Engineer: The starting design is an antibody Fv against a FixG C-terminal immunoglobulin-like domain-containing protein from Bacillota.

Target: MKKKRRRISGTGRTTLSPVDGGKTGKIQPVLQYQKPFSRPGSLTELFLLLKNNTSRRVEGWLTITPPPRWGIEPGKRLMIAIRPGGTIMAEFYLATPDLPGPGPHLLQITVTERNDLLAEAAFDLRAGLLFPVDG

Starting design: VH: QVQLVQSGAEVKKPGSSVKVSCEASGVTFFNSFISWVRQAPGQGLEWMGGIDADNGKTNYAQKFQGRVTITADGLTSTVYMELSRLRSEDTAVYFCARQDYYIPDLDEINIIWGQGTMVTVSA VL: DIQMTQSPSSLSASVGDRVTITCRASQSIFSRLNWYQQKPGKAPSLLIFSASFLNSGVPSRFSGSGSGTDFTLTISSLQPEDFATYYCQQYRNYPWTFGQGTKVEIK

Computed backbone of the complex, before any changes:
């Protein structure tokens, strides 16, 4: 018996959905964060979840492209492996520039396997992740 | 299933060196970081350092800088920790631990530990 | 170096009790925190990663919470196999560091 259920015990994470569904549906991305950026020039931690909706193991590359001049750690391109029906979570930081500008501020991701594009998505970082302008 | 098997217990004299091995069975060290952690009798866990298995880059705790050397052999999927200029305070169980780098798998164990290697330093 | 401070250092509890262990970092580690269980003579075993995610095979009575500097491990109903020492560990900055441990003993 294979146990695939994992208990998520943390609270206070906010989920950010992609802007317009523009990928294959094979790998479903969701972005999460606990705290928005506190001010320009700050950084915050993000969690990118990737669910493999296929019946086969996926081995390939995750590419995370921040908005221009934003910082990202550990890097933009990571090797990944996802079991059939499985989910992985990539932890990374983003840092805004001191003067981020009016936007839009899109975080873009792709998942590729050899020459196949398995996911392509963008997240609008103004949707609650940037500084609390209304609150 | 991934397992880490460490070399056997050692008894050493002060001033000497010890080299402990940690061999992964059944997998490569792809996309992983291997740490060495020690635990003196009755004490807590102390991180000594680690190595990125893909590029060989090491990081050491300052306390051990200059005395510890961590190396990897990709052909045998084995990581080694060598501690020099041993003294009685170095008596401990030494563990290796493998962690997937930056992408925890929600459906798999993300950190695998070796069984530990007892190193006793006495005259 | 980031110091990790656990509280309490030890506690006595009965089967069925709710147990709470806290861990404080000397500076923000965001959510880059693991919780381990260790029984005598054994290697540590991962319970929680990324502050709040249960490792595969870990019973649902274990939970983790927190971000930034303050973190909590909770055992909702203590079982006989849960008598052990618990460690938090940050992986935000090198050197990685552990808390001093919390020993959970039978009352």
């Amino acid at each position: 018996m294979k146990k695939k259920r994992r208990r998520i015990s943390g609270t206070g994470r906010t989920t950010l959905s992609p802007v317009d569904g523009g990928k294959t549906g094979k790998i479903q991305p969701v972005l999460q964060y606990q705290k928005p950026f506190s001010r320009p020039g700050s950084l915050t931690e993000l969690f990118l979840l990737l669910k493999n909706n296929t019946s086969r193991r996926v081995e390939g590359w995750l590419t995370i492209t921040p908005p221009p001049r934003w910082g990202i750690e550990p890097g933009k391109r990571l090797m990944i492996a996802i079991r059939p029906g499985g989910t992985i979570m990539a932890e990374f930081y983003l840092a805004t520039p001191d003067l981020p500008g009016p936007g839009p501020h899109l975080l873009q991701i792709t998942v590729t396997e050899r020459n196949d594009l398995l996911a392509e998505a963008a997240f609008d970082l103004r949707a609650g992740l940037l500084f609390p302008v209304d609150g | 299933q991934v397992q880490l098997v460490q070399s056997g217990a050692e008894v050493k004299k002060p001033g000497s060196s010890v080299k402990v091995s940690c061999e992964a069975s059944g997998v490569t060290f792809f996309n992983s970081f291997i740490s060495w952690v020690r635990q003196a009798p009755g004490q807590g866990l102390e991180w000594m350092g680690g190595i990125d298995a893909d590029n060989g880059k090491t990081n050491y705790a300052q306390k051990f800088q200059g005395r510890v050397t961590i190396t990897a052999d990709g052909l045998t999927s084995t990581v080694y920790m060598e501690l020099s200029r041993l003294r009685s305070e170095d008596t401990a169980v030494y563990f290796c631990a493998r962690q997937d780098y930056y992408i925890p798998d929600l459906d798999e164990i993300n950190i695998i530990w070796g069984q530990g290697t007892m190193v006793t330093v006495s005259a | 170096d980031i110091q990790m401070t656990q509280s309490p250092s030890s506690l006595s509890a009965s089967v069925g009790d709710r147990v709470t262990i806290t861990c404080r970092a000397s500076q923000s580690i965001f959510s880059r925190l693991n919780w381990y269980q260790q029984k005598p003579g054994k290697a540590p075993s991962l319970l929680i990663f990324s502050a709040s995610f249960l490792n595969s095979g870990v019973p649902s009575r274990f939970s983790g919470s927190g971000s930034g500097t303050d973190f909590t491990l909770t055992i909702s109903s203590l079982q006989p196999e849960d008598f052990a020492t618990y460690y938090c560990q940050q992986y935000r900055n090198y050197p990685w560091t552990f808390g001093q441990g919390t020993k959970v003993e039978i009352k």

How does it sit?

Analyst: The structures are modeled, so every binding effect is a prediction rather than a measurement. Numbering runs sequentially along the heavy chain (HC) and light chain (LC). HC CDR-H3 lies along a target strand, making backbone hydrogen bonds to T87 and M89, while HC I103 rests against target L78, I80, I88 and A90. The LC loops cover the neighboring surface around target E45, E91 and Y93.

Engineer: Is LC R32Y neutral for binding?

Analyst: No, it's predicted to be detrimental. In CDR-L1, the arginine forms salt bridges with target E45 and E91, and leans on and hydrogen-bonds to Y93. The variant has no reliable pose, possibly because tyrosine cannot balance those negative charges.

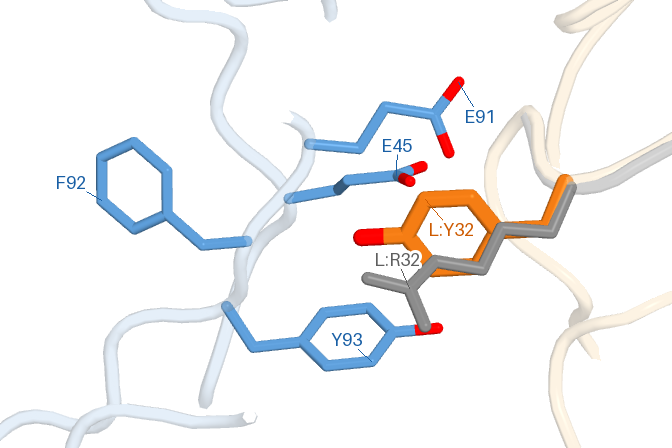
LC R32Y overlaid on the parent's pose near target E45, E91 and Y93, with the old side chain gray, the new one orange and target residues blue. Throughout, dashed lines are the polar contacts of just the one model drawn; only those that persist from model to model count as bonds in the text.

Engineer: Up, down, or flat: binding after LC F49Y?

Analyst: Down, in the prediction. This framework phenylalanine touches target M89, and with tyrosine the binding mode becomes uncertain. The added hydroxyl may be awkward beside a nonpolar contact.

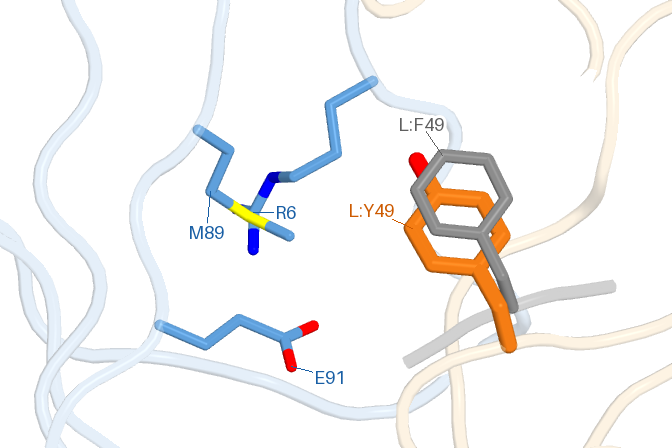
LC F49Y with target R6, M89 and E91.

Engineer: What is the expected outcome of HC D105E?

Analyst: Probably diminished binding. The CDR-H3 aspartate forms a salt bridge with target R83. Glutamate keeps the charge and adds length, yet yields no dependable pose; the contacts don't explain why.

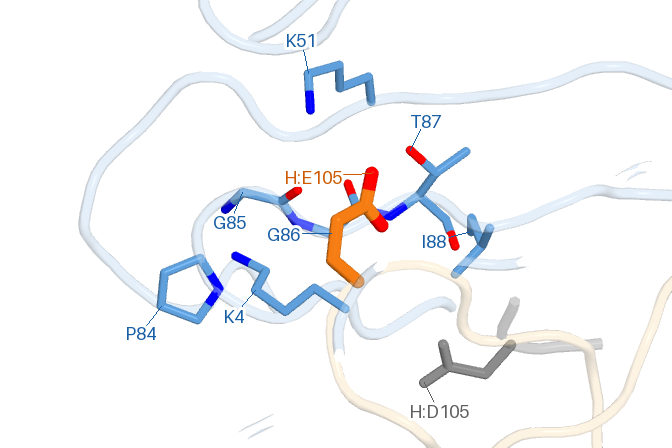
HC D105E overlaid on the parent's pose near target G86, T87 and I88.

Engineer: Does the HC Y101I variant bind less or more avidly than the parent sequence?

Analyst: More avidly, as modeled, so the change is kept. Neither residue at this CDR-H3 position touches the target steadily. Elsewhere, HC N31 gains a hydrogen bond to the target's M79 backbone and HC D105 settles against I88, while LC S31 loses target Q34 and F47. The benefit may come indirectly, through loop shape.

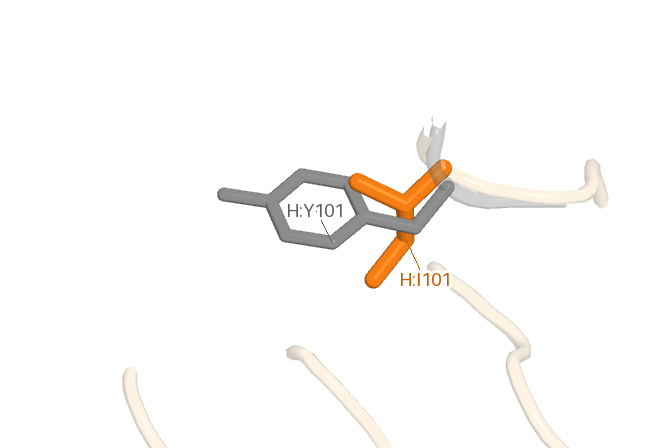
HC Y101I, with no target residue close enough to draw.

Engineer: Does LC F30S leave binding unchanged?

Analyst: No, it's predicted to be very detrimental. This CDR-L1 ring lies across target L43, E45 and Y93. Serine is probably too small to cover that patch, and no convincing pose emerges.

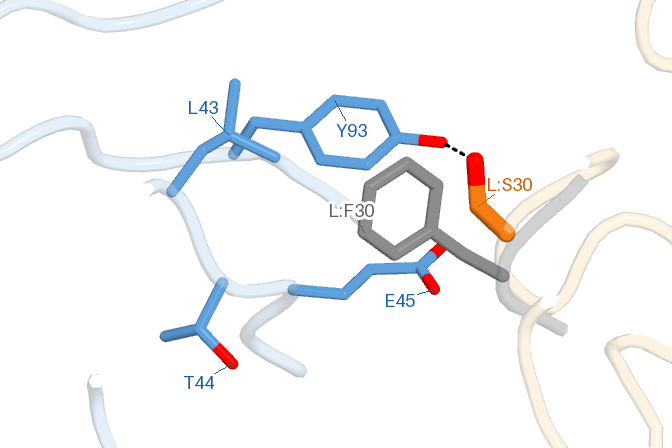
LC F30S with target L43, E45 and Y93.

Engineer: Up, down, or flat after LC F53Y?

Analyst: Up, by prediction, and it joins the parent sequence. The CDR-L2 phenylalanine contacts target T11, R13 and M89. Tyrosine retains the R13 and M89 packing and adds hydrogen bonds to R13 and Q32, while LC R32 gains packing against target E91. The hydroxyl seems useful where polar partners are within reach.

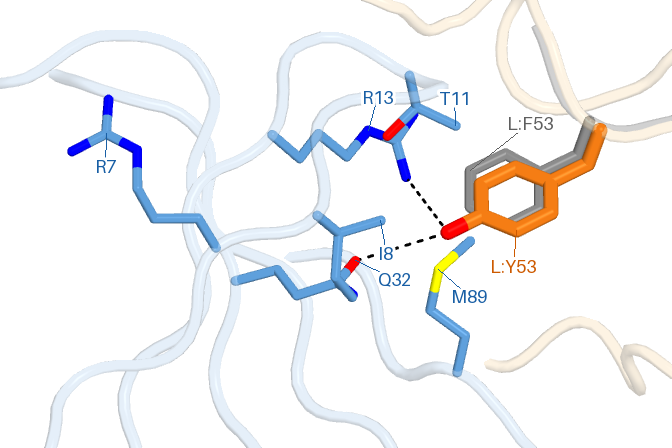
LC F53Y with target T11, R13, Q32 and M89.

Engineer: What should we expect from HC F30Y?

Analyst: Probably unchanged binding, so the parent sequence stays. Either ring at this CDR-H1 position rests on target M79, and the hydroxyl finds no partner. LC Y53 loses its hydrogen bond to target R13, with little apparent cost.

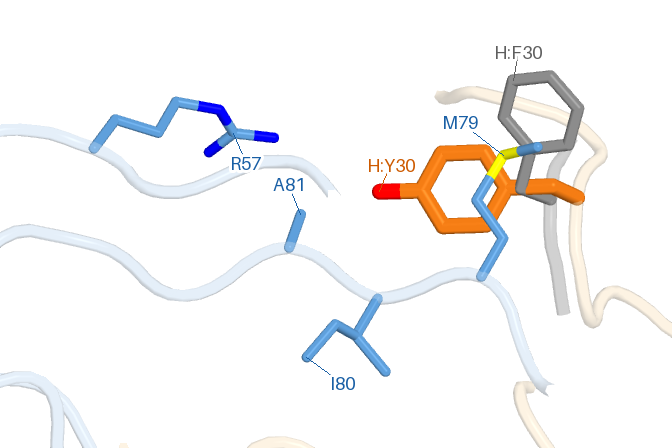
HC F30Y with target M79, I80 and A81.

Engineer: Does LC F30D bind less or more avidly?

Analyst: Far less avidly, the modeling suggests, with no settled pose. Aspartate gives up the ring's coverage of target L43, T44, E45 and Y93, and could repel E45. Since uncharged serine also fares badly, lost packing is the likely common cause.

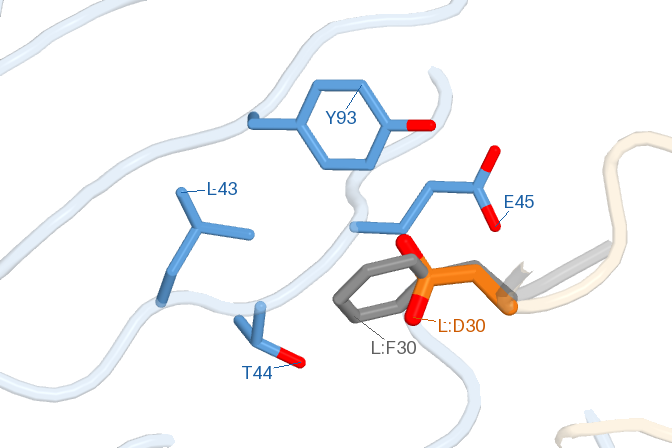
LC F30D overlaid on the parent's pose near target L43, T44, E45 and Y93.

Engineer: Is LC Y91W a neutral change?

Analyst: No, it's expected to be strongly detrimental. The CDR-L3 tyrosine hydrogen-bonds to target E91. Tryptophan is bulkier and holds its donor elsewhere, which may be why the complex cannot be placed reliably.

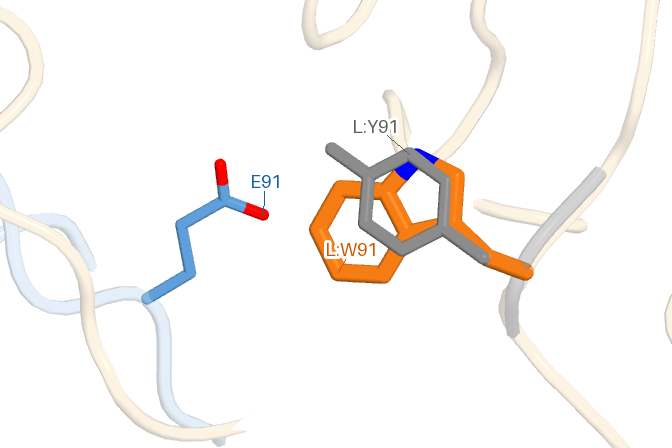
LC Y91W overlaid on the parent's pose near target E91.

Engineer: Which way does binding go after LC R32M?

Analyst: Sharply down, as predicted, and the pose is uncertain. Methionine is long and flexible like arginine, but cannot replace its salt bridges to target E45 and E91 or its hydrogen bonds to Y93 and the E91 backbone. Shape alone seems insufficient.

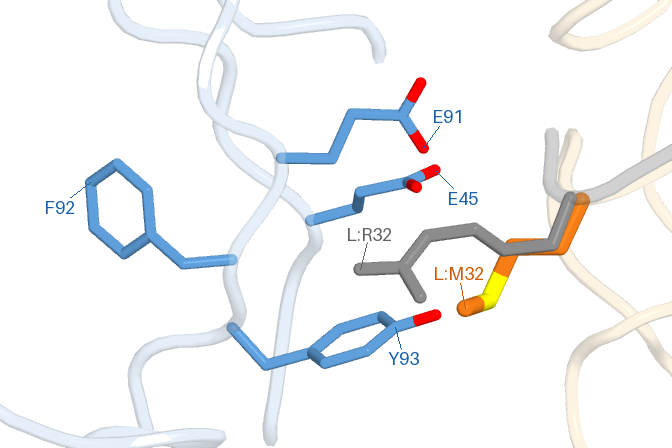
LC R32M overlaid on the parent's pose near target E45, E91 and Y93.

Engineer: What is the expected outcome of HC D107H?

Analyst: Probably much weaker binding. In the parent sequence, this CDR-H3 aspartate pairs with target R83 and hydrogen-bonds to the T87 backbone. Histidine gives no trustworthy pose, plausibly because it removes the negative charge facing that arginine.

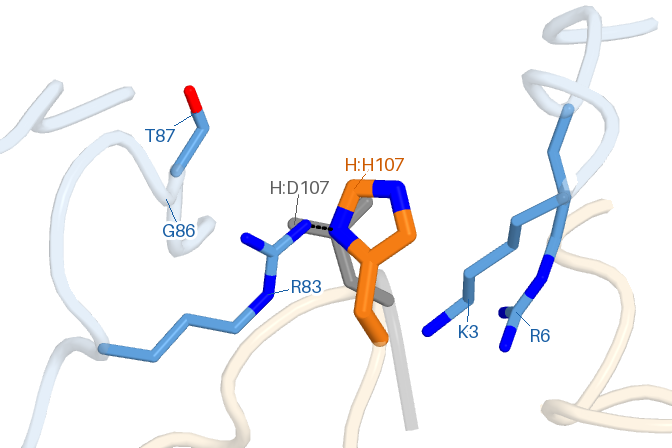
HC D107H with target R83, G86 and T87.

Engineer: Is the HC L106W variant less or more avid than the parent sequence?

Analyst: Much less, computationally. The CDR-H3 leucine nestles against target T87 and M89, its backbone bonded to that of T87. Tryptophan's bulk may disturb this strand pairing, though without a clear pose that remains an inference.

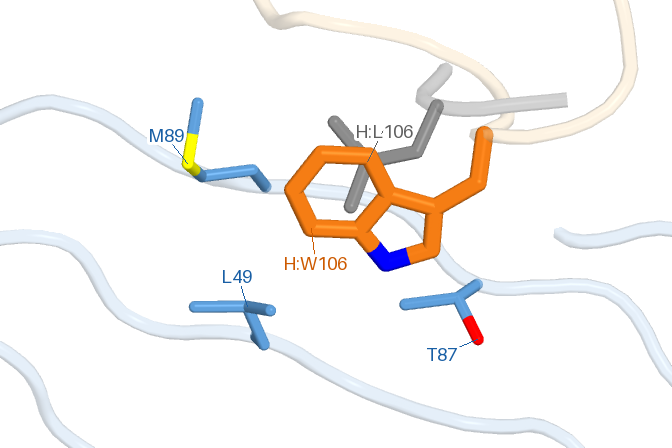
HC L106W with target L49, T87 and M89.

Engineer: Is LC S50R neutral as far as binding goes?

Analyst: No, a large loss is predicted, with no well-defined pose. This small CDR-L2 serine hydrogen-bonds to target R13 and E91. Arginine might pair with E91 in principle, but it could crowd the site and repel R13.

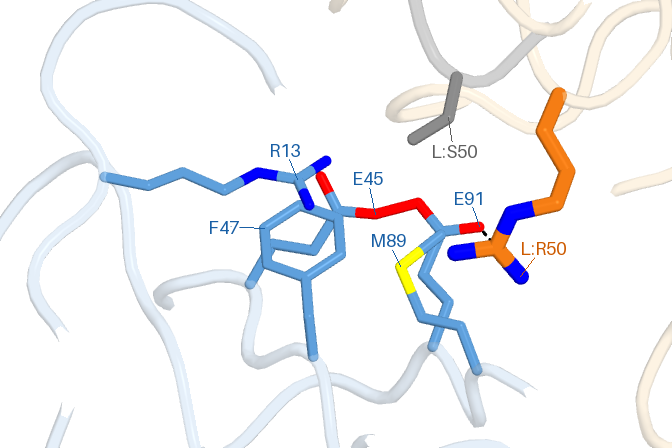
LC S50R with target R13, E45 and E91.

Engineer: Up, down, or flat for LC Y53K?

Analyst: Far down, in the model. Tyrosine packs against target R13 and M89 and hydrogen-bonds to R13 and Q32. Lysine yields no credible pose, perhaps because it swaps the flat ring for a positive charge beside R13.

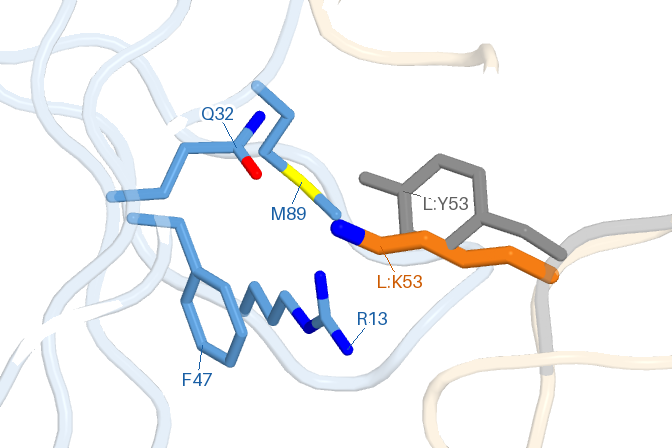
LC Y53K overlaid on the parent's pose near target R13, Q32 and M89.

Engineer: What is expected of LC R32Y in the current parent sequence?

Analyst: Probably greatly diminished binding, again without a reliable pose. The salt bridges to target E45 and E91 cannot form. Together with the methionine result, this suggests that the site needs arginine's charge and hydrogen bonding.

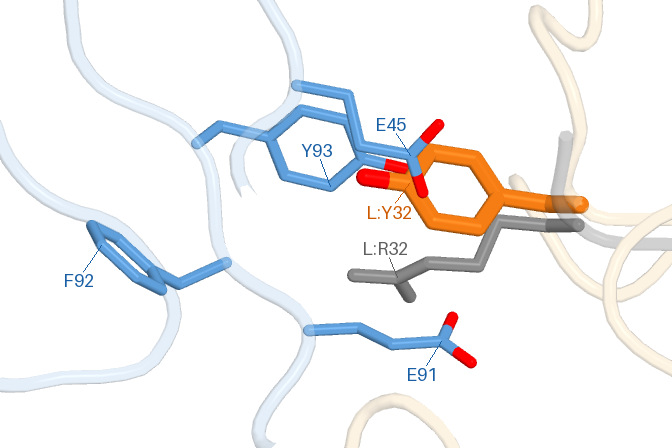
LC R32Y overlaid on the parent's pose near target E45, E91, F92 and Y93.

Engineer: Does HC P104K bind less or more avidly?

Analyst: Far more avidly, by prediction, and it is carried forward. The CDR-H3 proline has a backbone hydrogen bond with target M89 and packs against M89 and E91. Lysine preserves all this and adds a salt bridge to E91, which LC Y91 now also presses against. Adding a complementary charge while keeping the strand pairing probably explains the gain.

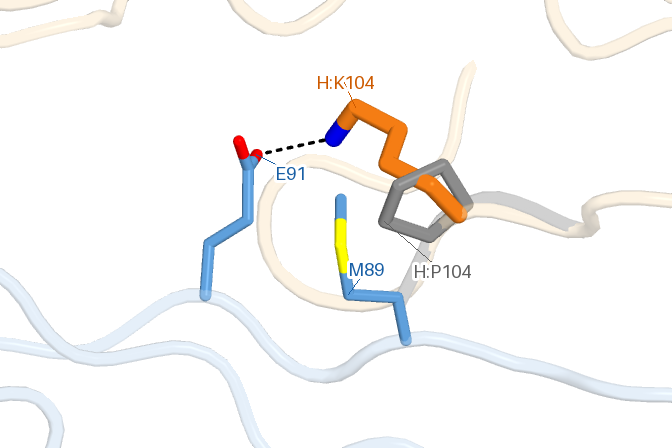
HC P104K with target M89 and E91.

Engineer: Is HC Y102W neutral for binding?

Analyst: Yes, it's predicted to be about neutral, so it isn't adopted. Both CDR-H3 rings touch target P74 and L78, with a backbone bond to E91, and tryptophan also reaches E73, F92 and Y93. However, HC K104 loses its salt bridge, LC R32 its packing on target E91, and LC S50 a hydrogen bond to target R13. The gains and losses may cancel.

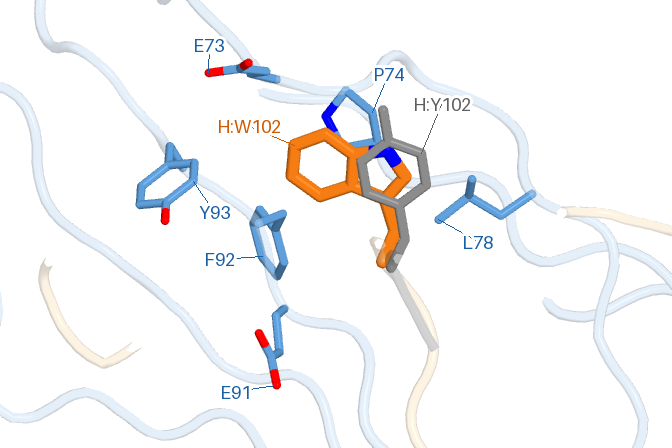
HC Y102W with target P74, L78, E91, F92 and Y93.

Engineer: Which design comes out best?

Analyst: HC Y101I + HC P104K + LC F53Y, which has a confidently modeled interface and is predicted to bind far better than the start.

Its sequence: VH: QVQLVQSGAEVKKPGSSVKVSCEASGVTFFNSFISWVRQAPGQGLEWMGGIDADNGKTNYAQKFQGRVTITADGLTSTVYMELSRLRSEDTAVYFCARQDIYIKDLDEINIIWGQGTMVTVSA VL: DIQMTQSPSSLSASVGDRVTITCRASQSIFSRLNWYQQKPGKAPSLLIFSASYLNSGVPSRFSGSGSGTDFTLTISSLQPEDFATYYCQQYRNYPWTFGQGTKVEIK

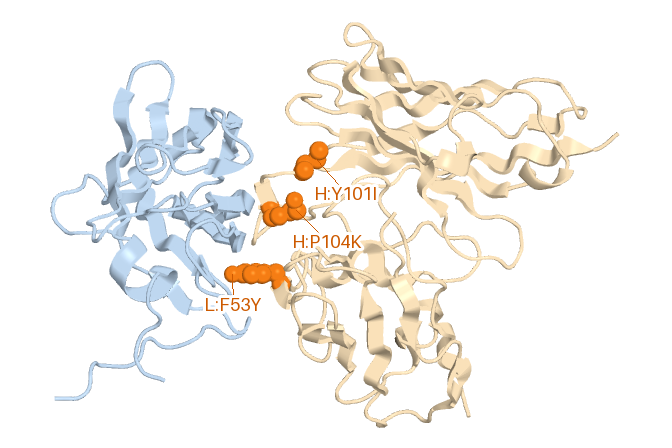
The final complex, with the target pale blue, the binder pale orange and side chains that differ from the start as orange spheres.

Engineer: What does this target want from a binder?

Analyst: The predictions favor CDR-H3 pairing its backbone with target T87, M89 and E91, supported by an aromatic ring at HC 102 and aliphatic side chains at HC 103 and 106. They favor LC R32 and HC K104 facing the acidic patch of target E45 and E91, with hydroxyls from LC S50 and Y91, and acidic residues at HC 105, 107 and 108 toward target R83. LC 30 does best with phenylalanine over target L43 and Y93, and LC 53 with tyrosine near target R13 and Q32. Away from the contacts, isoleucine is preferred to tyrosine at HC 101.

They disfavor removing the charge at LC 32 or HC 107, shrinking LC F30, placing positive charges beside target R13, and putting tryptophan at HC 106 or LC 91. Even conservative changes need a suitable setting: an added hydroxyl is predicted to help at LC 53, do little at HC 30 and hurt at LC 49.